Mutating a minibinder against a Bacteroidales DUF3868 protein

The target was a DUF3868 domain-containing protein from Bacteroidales, and the sequence used may be just one domain of it. The site lay across several beta strands and their adjoining loops, a mix of charged, polar and hydrophobic surface.

Target sequence: MRHLLLIMAIALLAVTSAHARKQSTTRNVRHATTALLQVGPSRDTIAVTDTAVRLSGYDKPLRATRESLFVTSSLDDTIRALRVKLDYYDMSGRRLHSRDVDITADIPPADTRCVDFKSWDTQKSFYYHLGPKPRRGTATPYKVEAHVVYVITDSR

Starting binder, 80 residues: ARFRILKARYDEDLDALHLYVLDRRSRRIYLVIIKDGEPKIYFVDNFPNHEPYAEEEYPRDPEFERVIRIAYRRYLRRRR

Predicted structure:
Amino acid sequence: MRHLLLIMAIALLAVTSAHARKQSTTRNVRHATTALLQVGPSRDTIAVTDTAVRLSGYDKPLRATRESLFVTSSLDDTIRALRVKLDYYDMSGRRLHSRDVDITADIPPADTRCVDFKSWDTQKSFYYHLGPKPRRGTATPYKVEAHVVYVITDSR
Amino acid sequence: ARFRILKARYDEDLDALHLYVLDRRSRRIYLVIIKDGEPKIYFVDNFPNHEPYAEEEYPRDPEFERVIRIAYRRYLRRRR
């Protein structure tokens, strides 16, 4: 019952349906605008605690244009997408940036996967404080916190 | 298989191979850094911080050593 209610709510909101549809058809992200009319697999949007879906191992190498995370799921259904809130701070604790990122995934029940997404730092002005340090230059170290906002799963 | 490599990358600055290895039994992730054929093993902590370390607490399972060795040999072949 809960899954059917969430799917009906998602179908009424094209943006959330577009994300679910995009992830169901992993190679076709350009059809998001037709999500309201699609009859597709059952999907659930689940707000989760850190114990149900855990993030770990954030990394951003100096030359990379993408950041990465490991996602460990304790859910019974496959995760097809997740929304992650990322907060970036300087070493004194001042906020540098904050954003939500929508990540396409394929995380089976009780499994762990690496996901990646475009870096927030397109100018390469910063470096992750636990990552490799630049040999030269004026790049500023940063810290990061990440939280799962919700996941989208298949329901069986 | 109990152990799976989640991610492998080469660190050009340290001339070392970085392997992130999942132990599916404990759900722990280990970072294995191999320099000049010598592995050092670190524990990947929970988010938000990647904290080193408890080298002494890595799995004492021959399959763990085998997975690392195979990955390192594959990496060496690709460098040539």

All structures and binding changes here were predicted by computation, not observed in an experiment. Each round made two mutations in the binder and compared the result with the template, the best design up to that point.

Round 1 put glutamine in place of Glu12, which formed a salt bridge with the target's Arg63, and alanine in place of Ile29, which packed against the target's Phe70. The complex was predicted to form less readily. Gln12 still lay against Arg63, but uncharged, and Ala29 made no steady contact. The binder's Asp13 also lost its salt bridge to target Arg135. Weaker charge pairing and less cover for Phe70 could both have contributed.

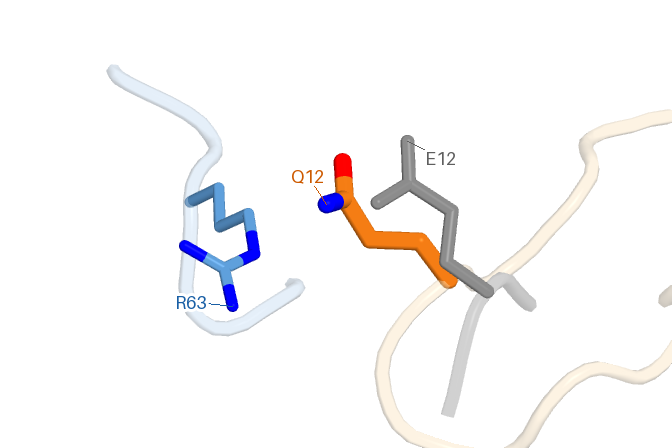
Glutamine in place of Glu12 beside target Arg63, with the old side chain gray, the new one orange and target residues blue. Throughout, dashed lines are the polar contacts of just the one model drawn; the text counts only contacts that most of the models share.

Round 2 tried isoleucine in place of Tyr20, which rested on target Phe70, and asparagine in place of Phe47. That loop phenylalanine sat among the target's Leu55, Tyr58, Leu69, Val144 and Ala146, and shared a backbone hydrogen bond with Leu55. The template remained by far the better predicted binder. The variant could not be placed reliably on the target, perhaps because two aromatic contacts had gone at once.

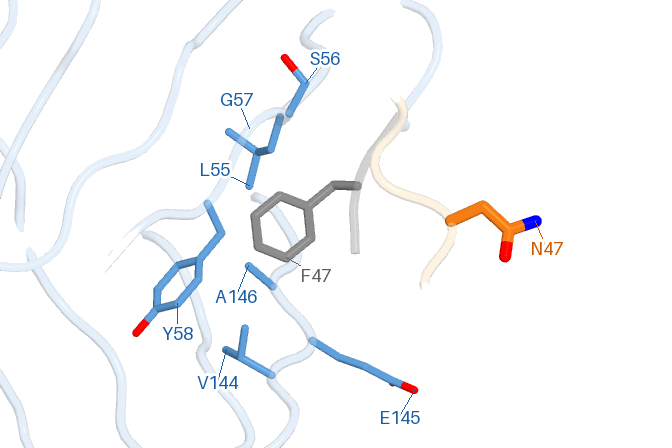
Asparagine in place of Phe47, laid onto the earlier pose, with target Leu55 to Tyr58 and Val144 to Ala146.

Round 3 brought tyrosine in place of Arg9, which paired with target Asp59 and packed on Pro61, and methionine in place of Tyr20, the neighbor of target Phe70. The binder ended up binding worse in the prediction. Tyr9 hydrogen-bonded to Asp59 and kept the Pro61 contact, while Met20 touched Asp59 and Phe70. A neutral hydrogen bond may have been a poor exchange for a salt bridge.

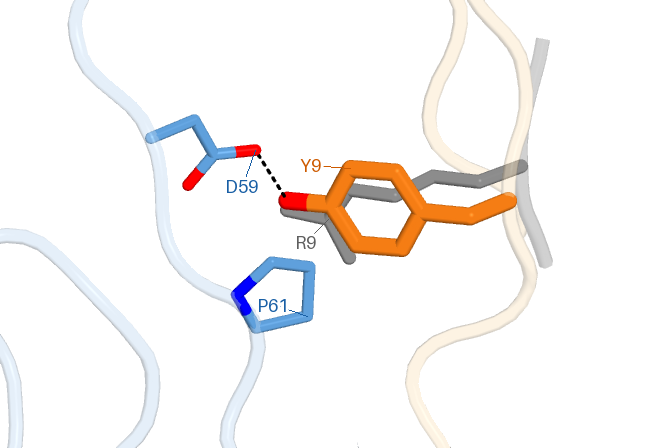
Tyrosine in place of Arg9, with target Asp59 and Pro61.

Round 4 combined tryptophan in place of Tyr20, over target Phe70, with asparagine in place of Phe47, in its hydrophobic pocket. The complex was predicted to form far more readily, and this became the template. Trp20 packed on both Asp59 and Phe70, Asn47 made no steady contact, and the binder's Asn46 settled against target Ser56. This variant differed from that of round 2 only at position 20, so tryptophan far outdid isoleucine there, probably because its broad ring covered more surface. Whether Asn47 helped or was merely tolerated remained open.

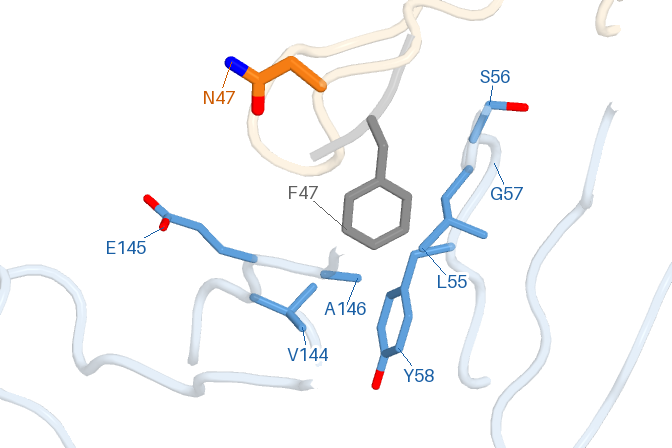
Asparagine in place of Phe47, with target Leu55 to Tyr58 and Val144 to Ala146.

Round 5 placed glutamine in place of Arg9, the partner of target Asp59 and Pro61, and aspartate in place of Glu51, a loop residue with no steady contact. The template was predicted to stay the better binder. The pose shifted, Gln9 kept only Pro61, and the binder's Trp20 came off Asp59. With Asp51 still out of contact, the missing charge at position 9 seemed the likelier cause.

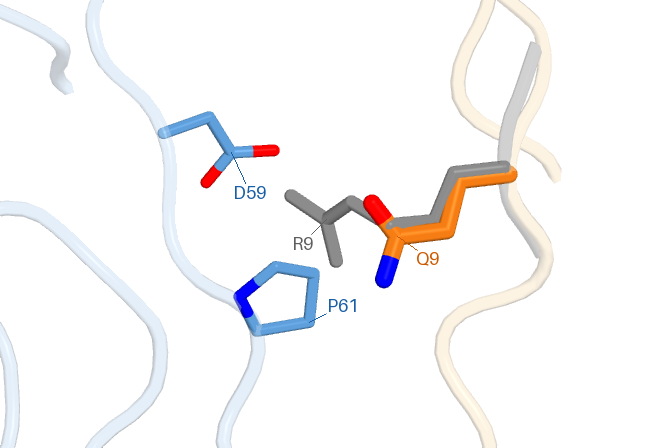
Glutamine in place of Arg9, with the old binder laid onto the new pose, beside target Asp59 and Pro61.

Round 6 changed the first strand, with histidine in place of Arg4 and tyrosine in place of Leu6. Arg4 bridged to target Asp111 and hydrogen-bonded to the Thr112 backbone, though close to the like charge of Arg113. Leu6 packed on target Phe70 and Thr112. Predicted binding ended up far worse, with no dependable pose. Histidine is short and mostly neutral, and tyrosine may have been too bulky for the leucine's space.

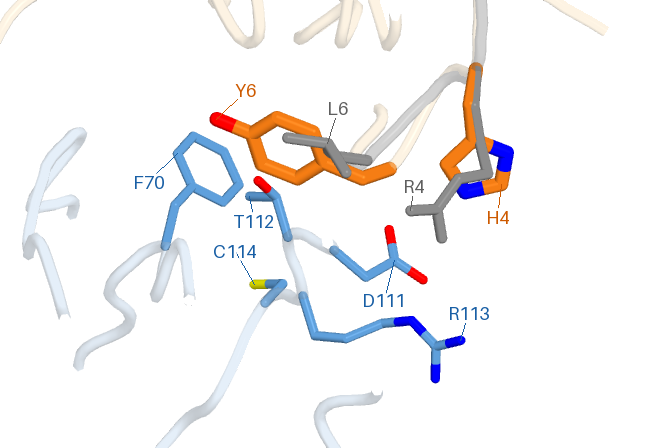
Tyrosine in place of Leu6 and histidine in place of Arg4, laid onto the earlier pose, with target Phe70 and Asp111 to Cys114.

Round 7 used phenylalanine in place of Leu6, against target Phe70 and Thr112, and lysine in place of the non-contacting Glu51. The complex was expected to form far less readily, and again no pose could be trusted. Two such results with a ring at position 6 suggested crowding, although the charge reversal at 51 could not be excluded.

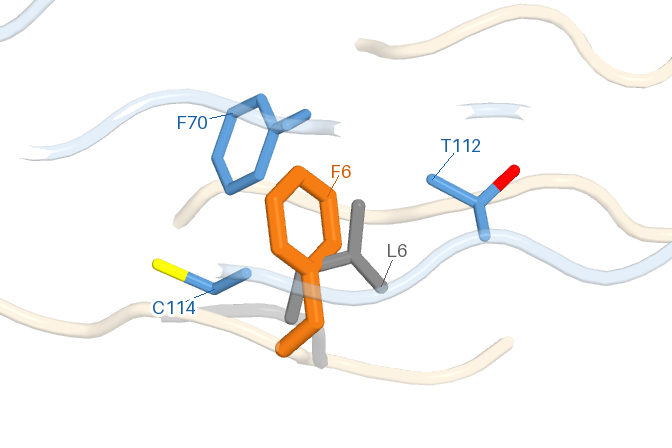
Phenylalanine in place of Leu6, laid onto the earlier pose, with target Phe70, Thr112 and Cys114.

Round 8 had phenylalanine in place of Arg9, beside target Asp59 and Pro61, and asparagine in place of His50, which grazed target Leu130. The template kept its lead in predicted binding. The pose moved, with Phe9 on Pro61 and Asn50 still grazing Leu130. A ring can pack against proline, but it offers a carboxylate no counter-charge, which probably mattered here.

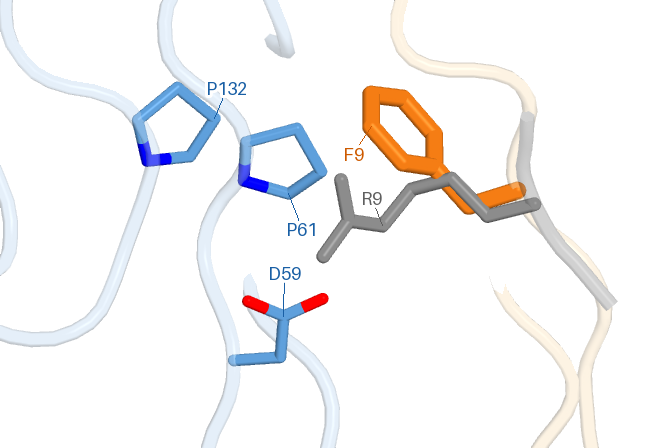
Phenylalanine in place of Arg9, with target Asp59, Pro61 and Pro132.

Round 9 introduced isoleucine in place of Asp11, which brushed target Pro132, and tryptophan in place of Asn46, which lay on target Ser56. The binder came out worse in modelled binding. Ile11 found no steady partner, Trp46 packed on target Arg54, and the binder's Arg24 gained a salt bridge to target Asp111. Trp20, however, lost Asp59, so the peripheral gains may have come at the expense of the central fit.

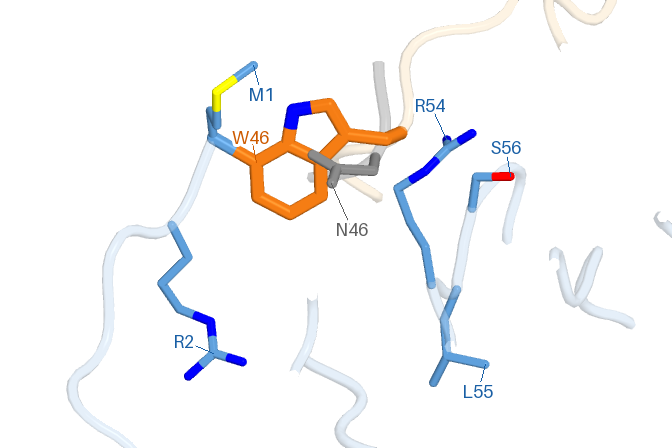
Tryptophan in place of Asn46, with target Met1, Arg2 and Arg54 to Ser56.

Round 10 set proline in place of Arg4 and serine in place of Arg9, the residues paired with target Asp111 and Asp59 respectively. The complex was predicted to form less readily. Neither new residue held a contact, and the pose shifted. The binder's Arg24 took over Asp111, apparently without making up the loss. Proline, lacking a backbone NH, may also have disturbed the strand.

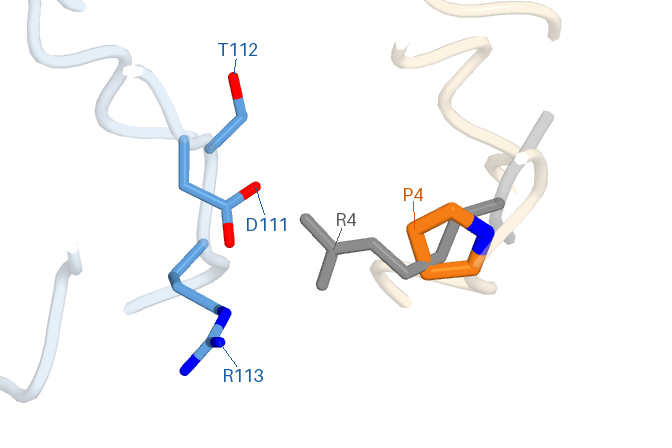
Proline in place of Arg4, with target Asp111, Thr112 and Arg113.

Round 11 tested isoleucine in place of Arg9, the partner of target Asp59 and Pro61, and leucine in place of Glu51, which had no steady partner. The template was much the better binder in the prediction. Ile9 scarcely reached Asp59 or Pro61, and Leu51 only skimmed target Leu130. A short, branched side chain at 9 seemed to supply neither the charge nor the reach.

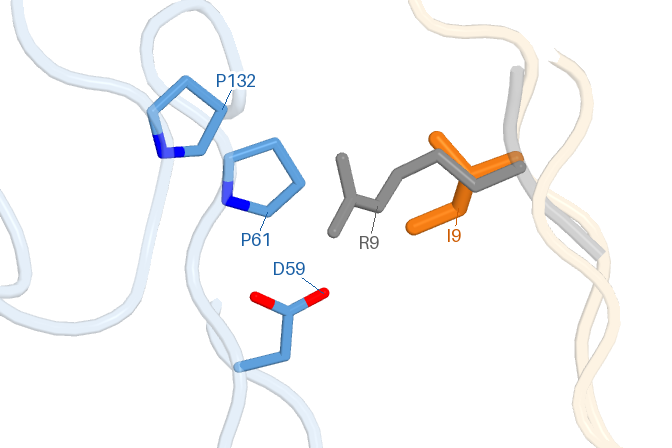
Isoleucine in place of Arg9, with target Asp59, Pro61 and Pro132.

Round 12 put threonine in place of Arg4, which held target Asp111 and Thr112, and tyrosine in place of Arg27, which made backbone-mediated hydrogen bonds with target Arg54 and Ser73. The binder was predicted to bind about as well as before, and the template was kept. Thr4 made no steady contact, while Tyr27 packed on target Ala110 and hydrogen-bonded to its backbone. Either a gain offset a loss, or Arg4 contributed less than its contacts implied.

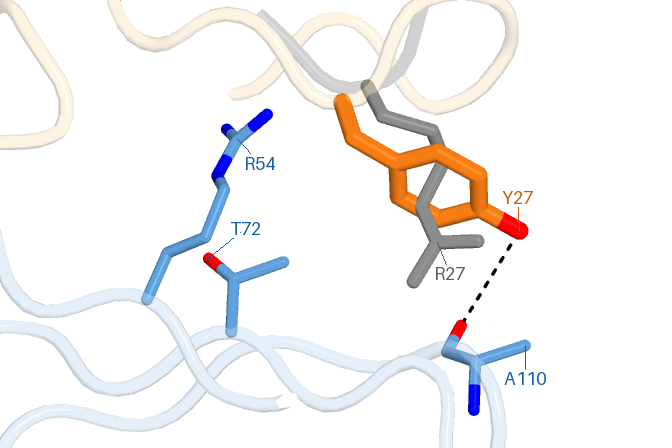
Tyrosine in place of Arg27, with the old binder laid onto the new pose, beside target Arg54, Thr72 and Ala110.

Round 13 paired aspartate in place of Arg4, opposite target Asp111, with leucine in place of Trp20, which covered target Asp59 and Phe70. The complex was computed to form far less readily, and no reliable pose emerged. Asp4 would have faced a like charge, and leucine offered much less surface than tryptophan. Either could have been responsible.

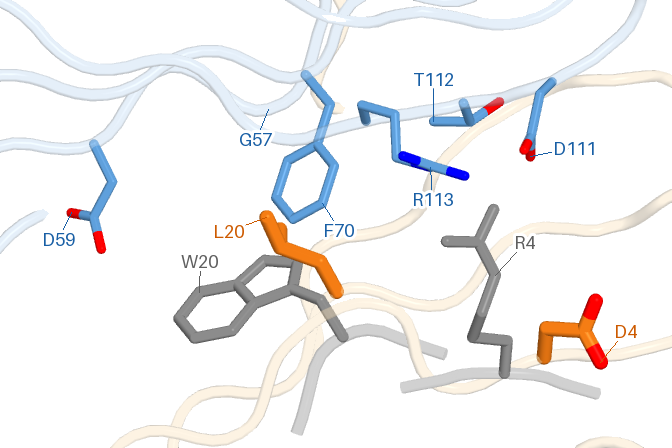
Leucine in place of Trp20 and aspartate in place of Arg4, with target Gly57, Asp59, Phe70 and Asp111 to Arg113.

Round 14 tried lysine in place of Arg4, the partner of target Asp111 and Thr112, and aspartate in place of the non-contacting Glu51. The template remained the better predicted binder. Lys4 kept the salt bridge and stayed near target Arg113, but lost the Thr112 hydrogen bond. Since Thr4 had lost more without net cost, these contacts explained little. Asp51, also present in round 5, may have carried its own penalty.

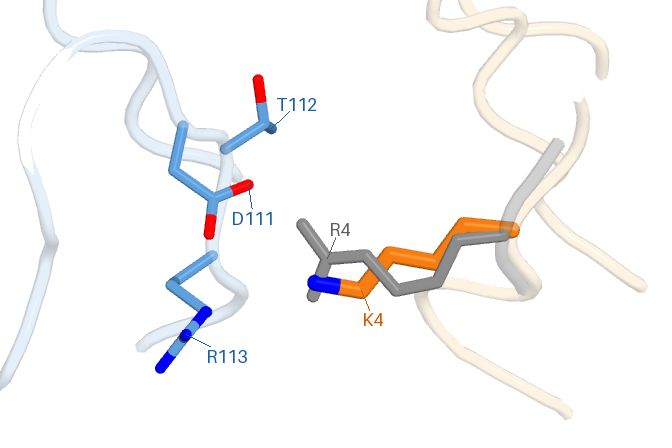
Lysine in place of Arg4, with target Asp111, Thr112 and Arg113.

Round 15 used arginine in place of Lys7 and leucine in place of Glu51. Lys7 bridged to target Asp59, hydrogen-bonded to Ser68 and packed on Phe70, whereas Glu51 held nothing steadily. The binder ended up with better predicted binding and became the template. Arg7 kept the same partners, Leu51 skimmed target Leu130, and the binder's Asn49 gained a hydrogen bond to target Glu145. The flat guanidinium may have suited this spot better, or Leu51 may have settled its loop. Leu51's presence here also pointed to Ile9 as the main trouble in round 11.

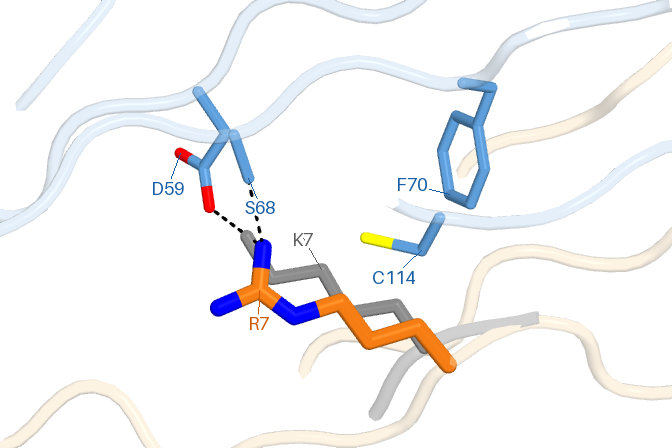
Arginine in place of Lys7, with target Asp59, Ser68, Phe70 and Cys114.

Round 16 brought glutamine in place of Arg27, by then only brushing target Arg54, Thr72 and Ala110, and glutamine in place of Leu51, at the edge of target Leu130. The complex was predicted to form far less readily. Both glutamines made only glancing contact, but the binder's Pro48 left target Val144 and its Asn49 left target Lys143. The damage seemed indirect, through the seating of that loop.

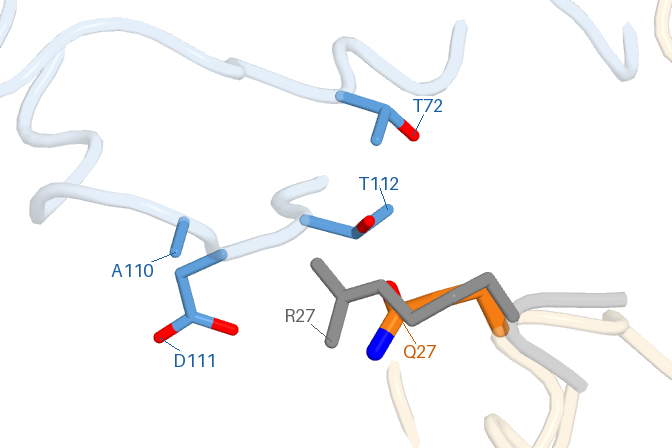
Glutamine in place of Arg27, with target Thr72 and Ala110 to Thr112.

Round 17 combined glutamine in place of the lightly engaged Arg27 with valine in place of Pro48, which packed on target Val144 and made a backbone hydrogen bond to Tyr128. The template was predicted to be far the better binder. Gln27 grazed target Arg54, and Val48 entered the pocket once held by Phe47, against target Leu55, Tyr58, Leu69 and Ala146. The Tyr128 bond disappeared, as did the one from Asn49 to target Glu145. Proline's rigidity may have been holding the loop in register.

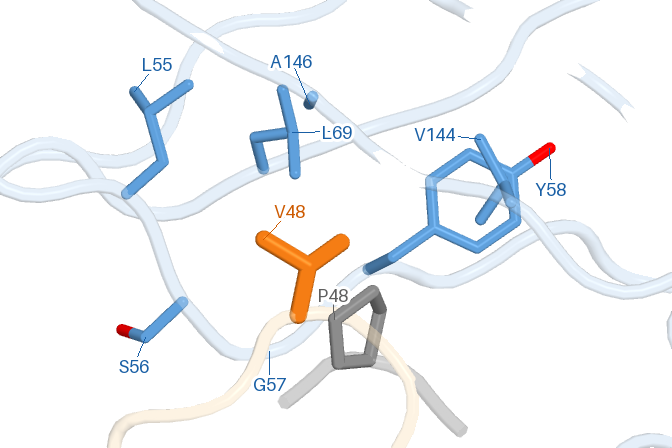
Valine in place of Pro48, with target Leu55 to Tyr58, Leu69, Val144 and Ala146.

Round 18 had valine in place of Pro48, beside target Val144 and Tyr128, and glutamine in place of Leu51, near target Leu130. Predicted binding ended up far worse. Val48 again packed into the pocket, this time keeping the Tyr128 bond, and Gln51 still grazed Leu130. The binder's Asn49, though, lost target Lys143 and its hydrogen bond to the Val144 backbone. Rounds 16 to 18 isolated no single mutation, but each loosened Asn49, a plausible common cause.

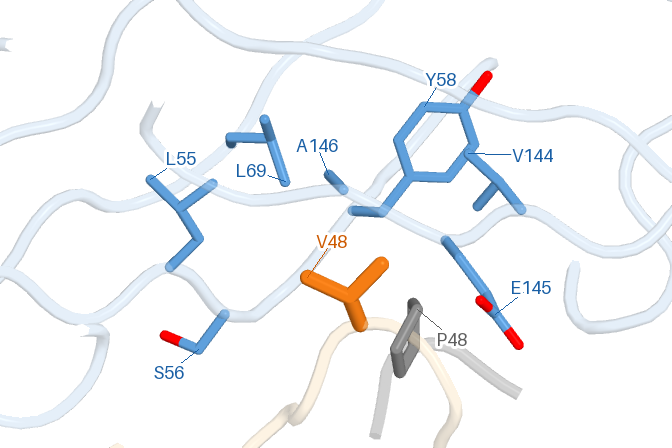
Valine in place of Pro48, with target Leu55, Ser56, Tyr58, Leu69 and Val144 to Ala146.

The best design was that of round 15, carrying Arg7, Trp20, Asn47 and Leu51. It had a confidently modelled interface and was predicted to bind far better than the starting binder.

Final sequence: ARFRILRARYDEDLDALHLWVLDRRSRRIYLVIIKDGEPKIYFVDNNPNHLPYAEEEYPRDPEFERVIRIAYRRYLRRRR

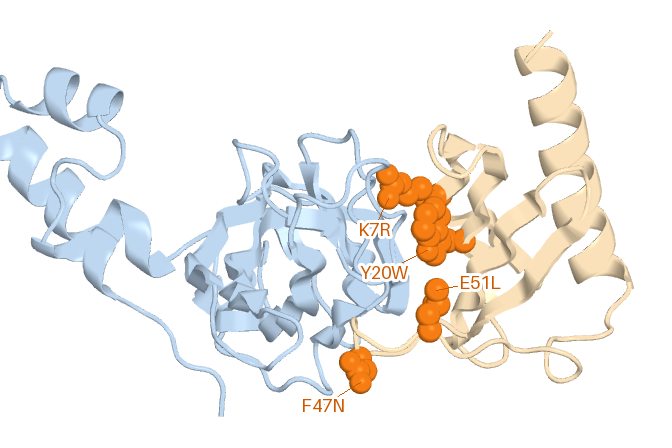
The final complex, with the target pale blue, the binder pale orange and the side chains that differ from the start as orange spheres.

The predictions favored a binder centered on the target's Phe70 and Asp59. They preferred a broad aromatic at binder position 20, ideally tryptophan, with aliphatic Leu6 and Ile29 also on Phe70 and arginines at 7 and 9 pairing with Asp59. On the flanks, the best design matched binder Glu12 and Asp13 to target Arg63, and binder Arg4 to target Asp111, although Arg4 proved replaceable alongside Tyr27. In the binder's loop, the predictions favored Pro48 and Leu51, with Asn49 hydrogen-bonded to target His129, Val144 and Glu145.

Disfavored designs carried rings at position 6, neutral residues at 9, aliphatic side chains at 20, an acid at 4 or glutamine at 27, though each of these came with a second mutation. Filling the target's pocket at Leu55 and Tyr58 was not required, and extra hydrophobic contact there brought no predicted benefit when the loop's hydrogen bonds suffered.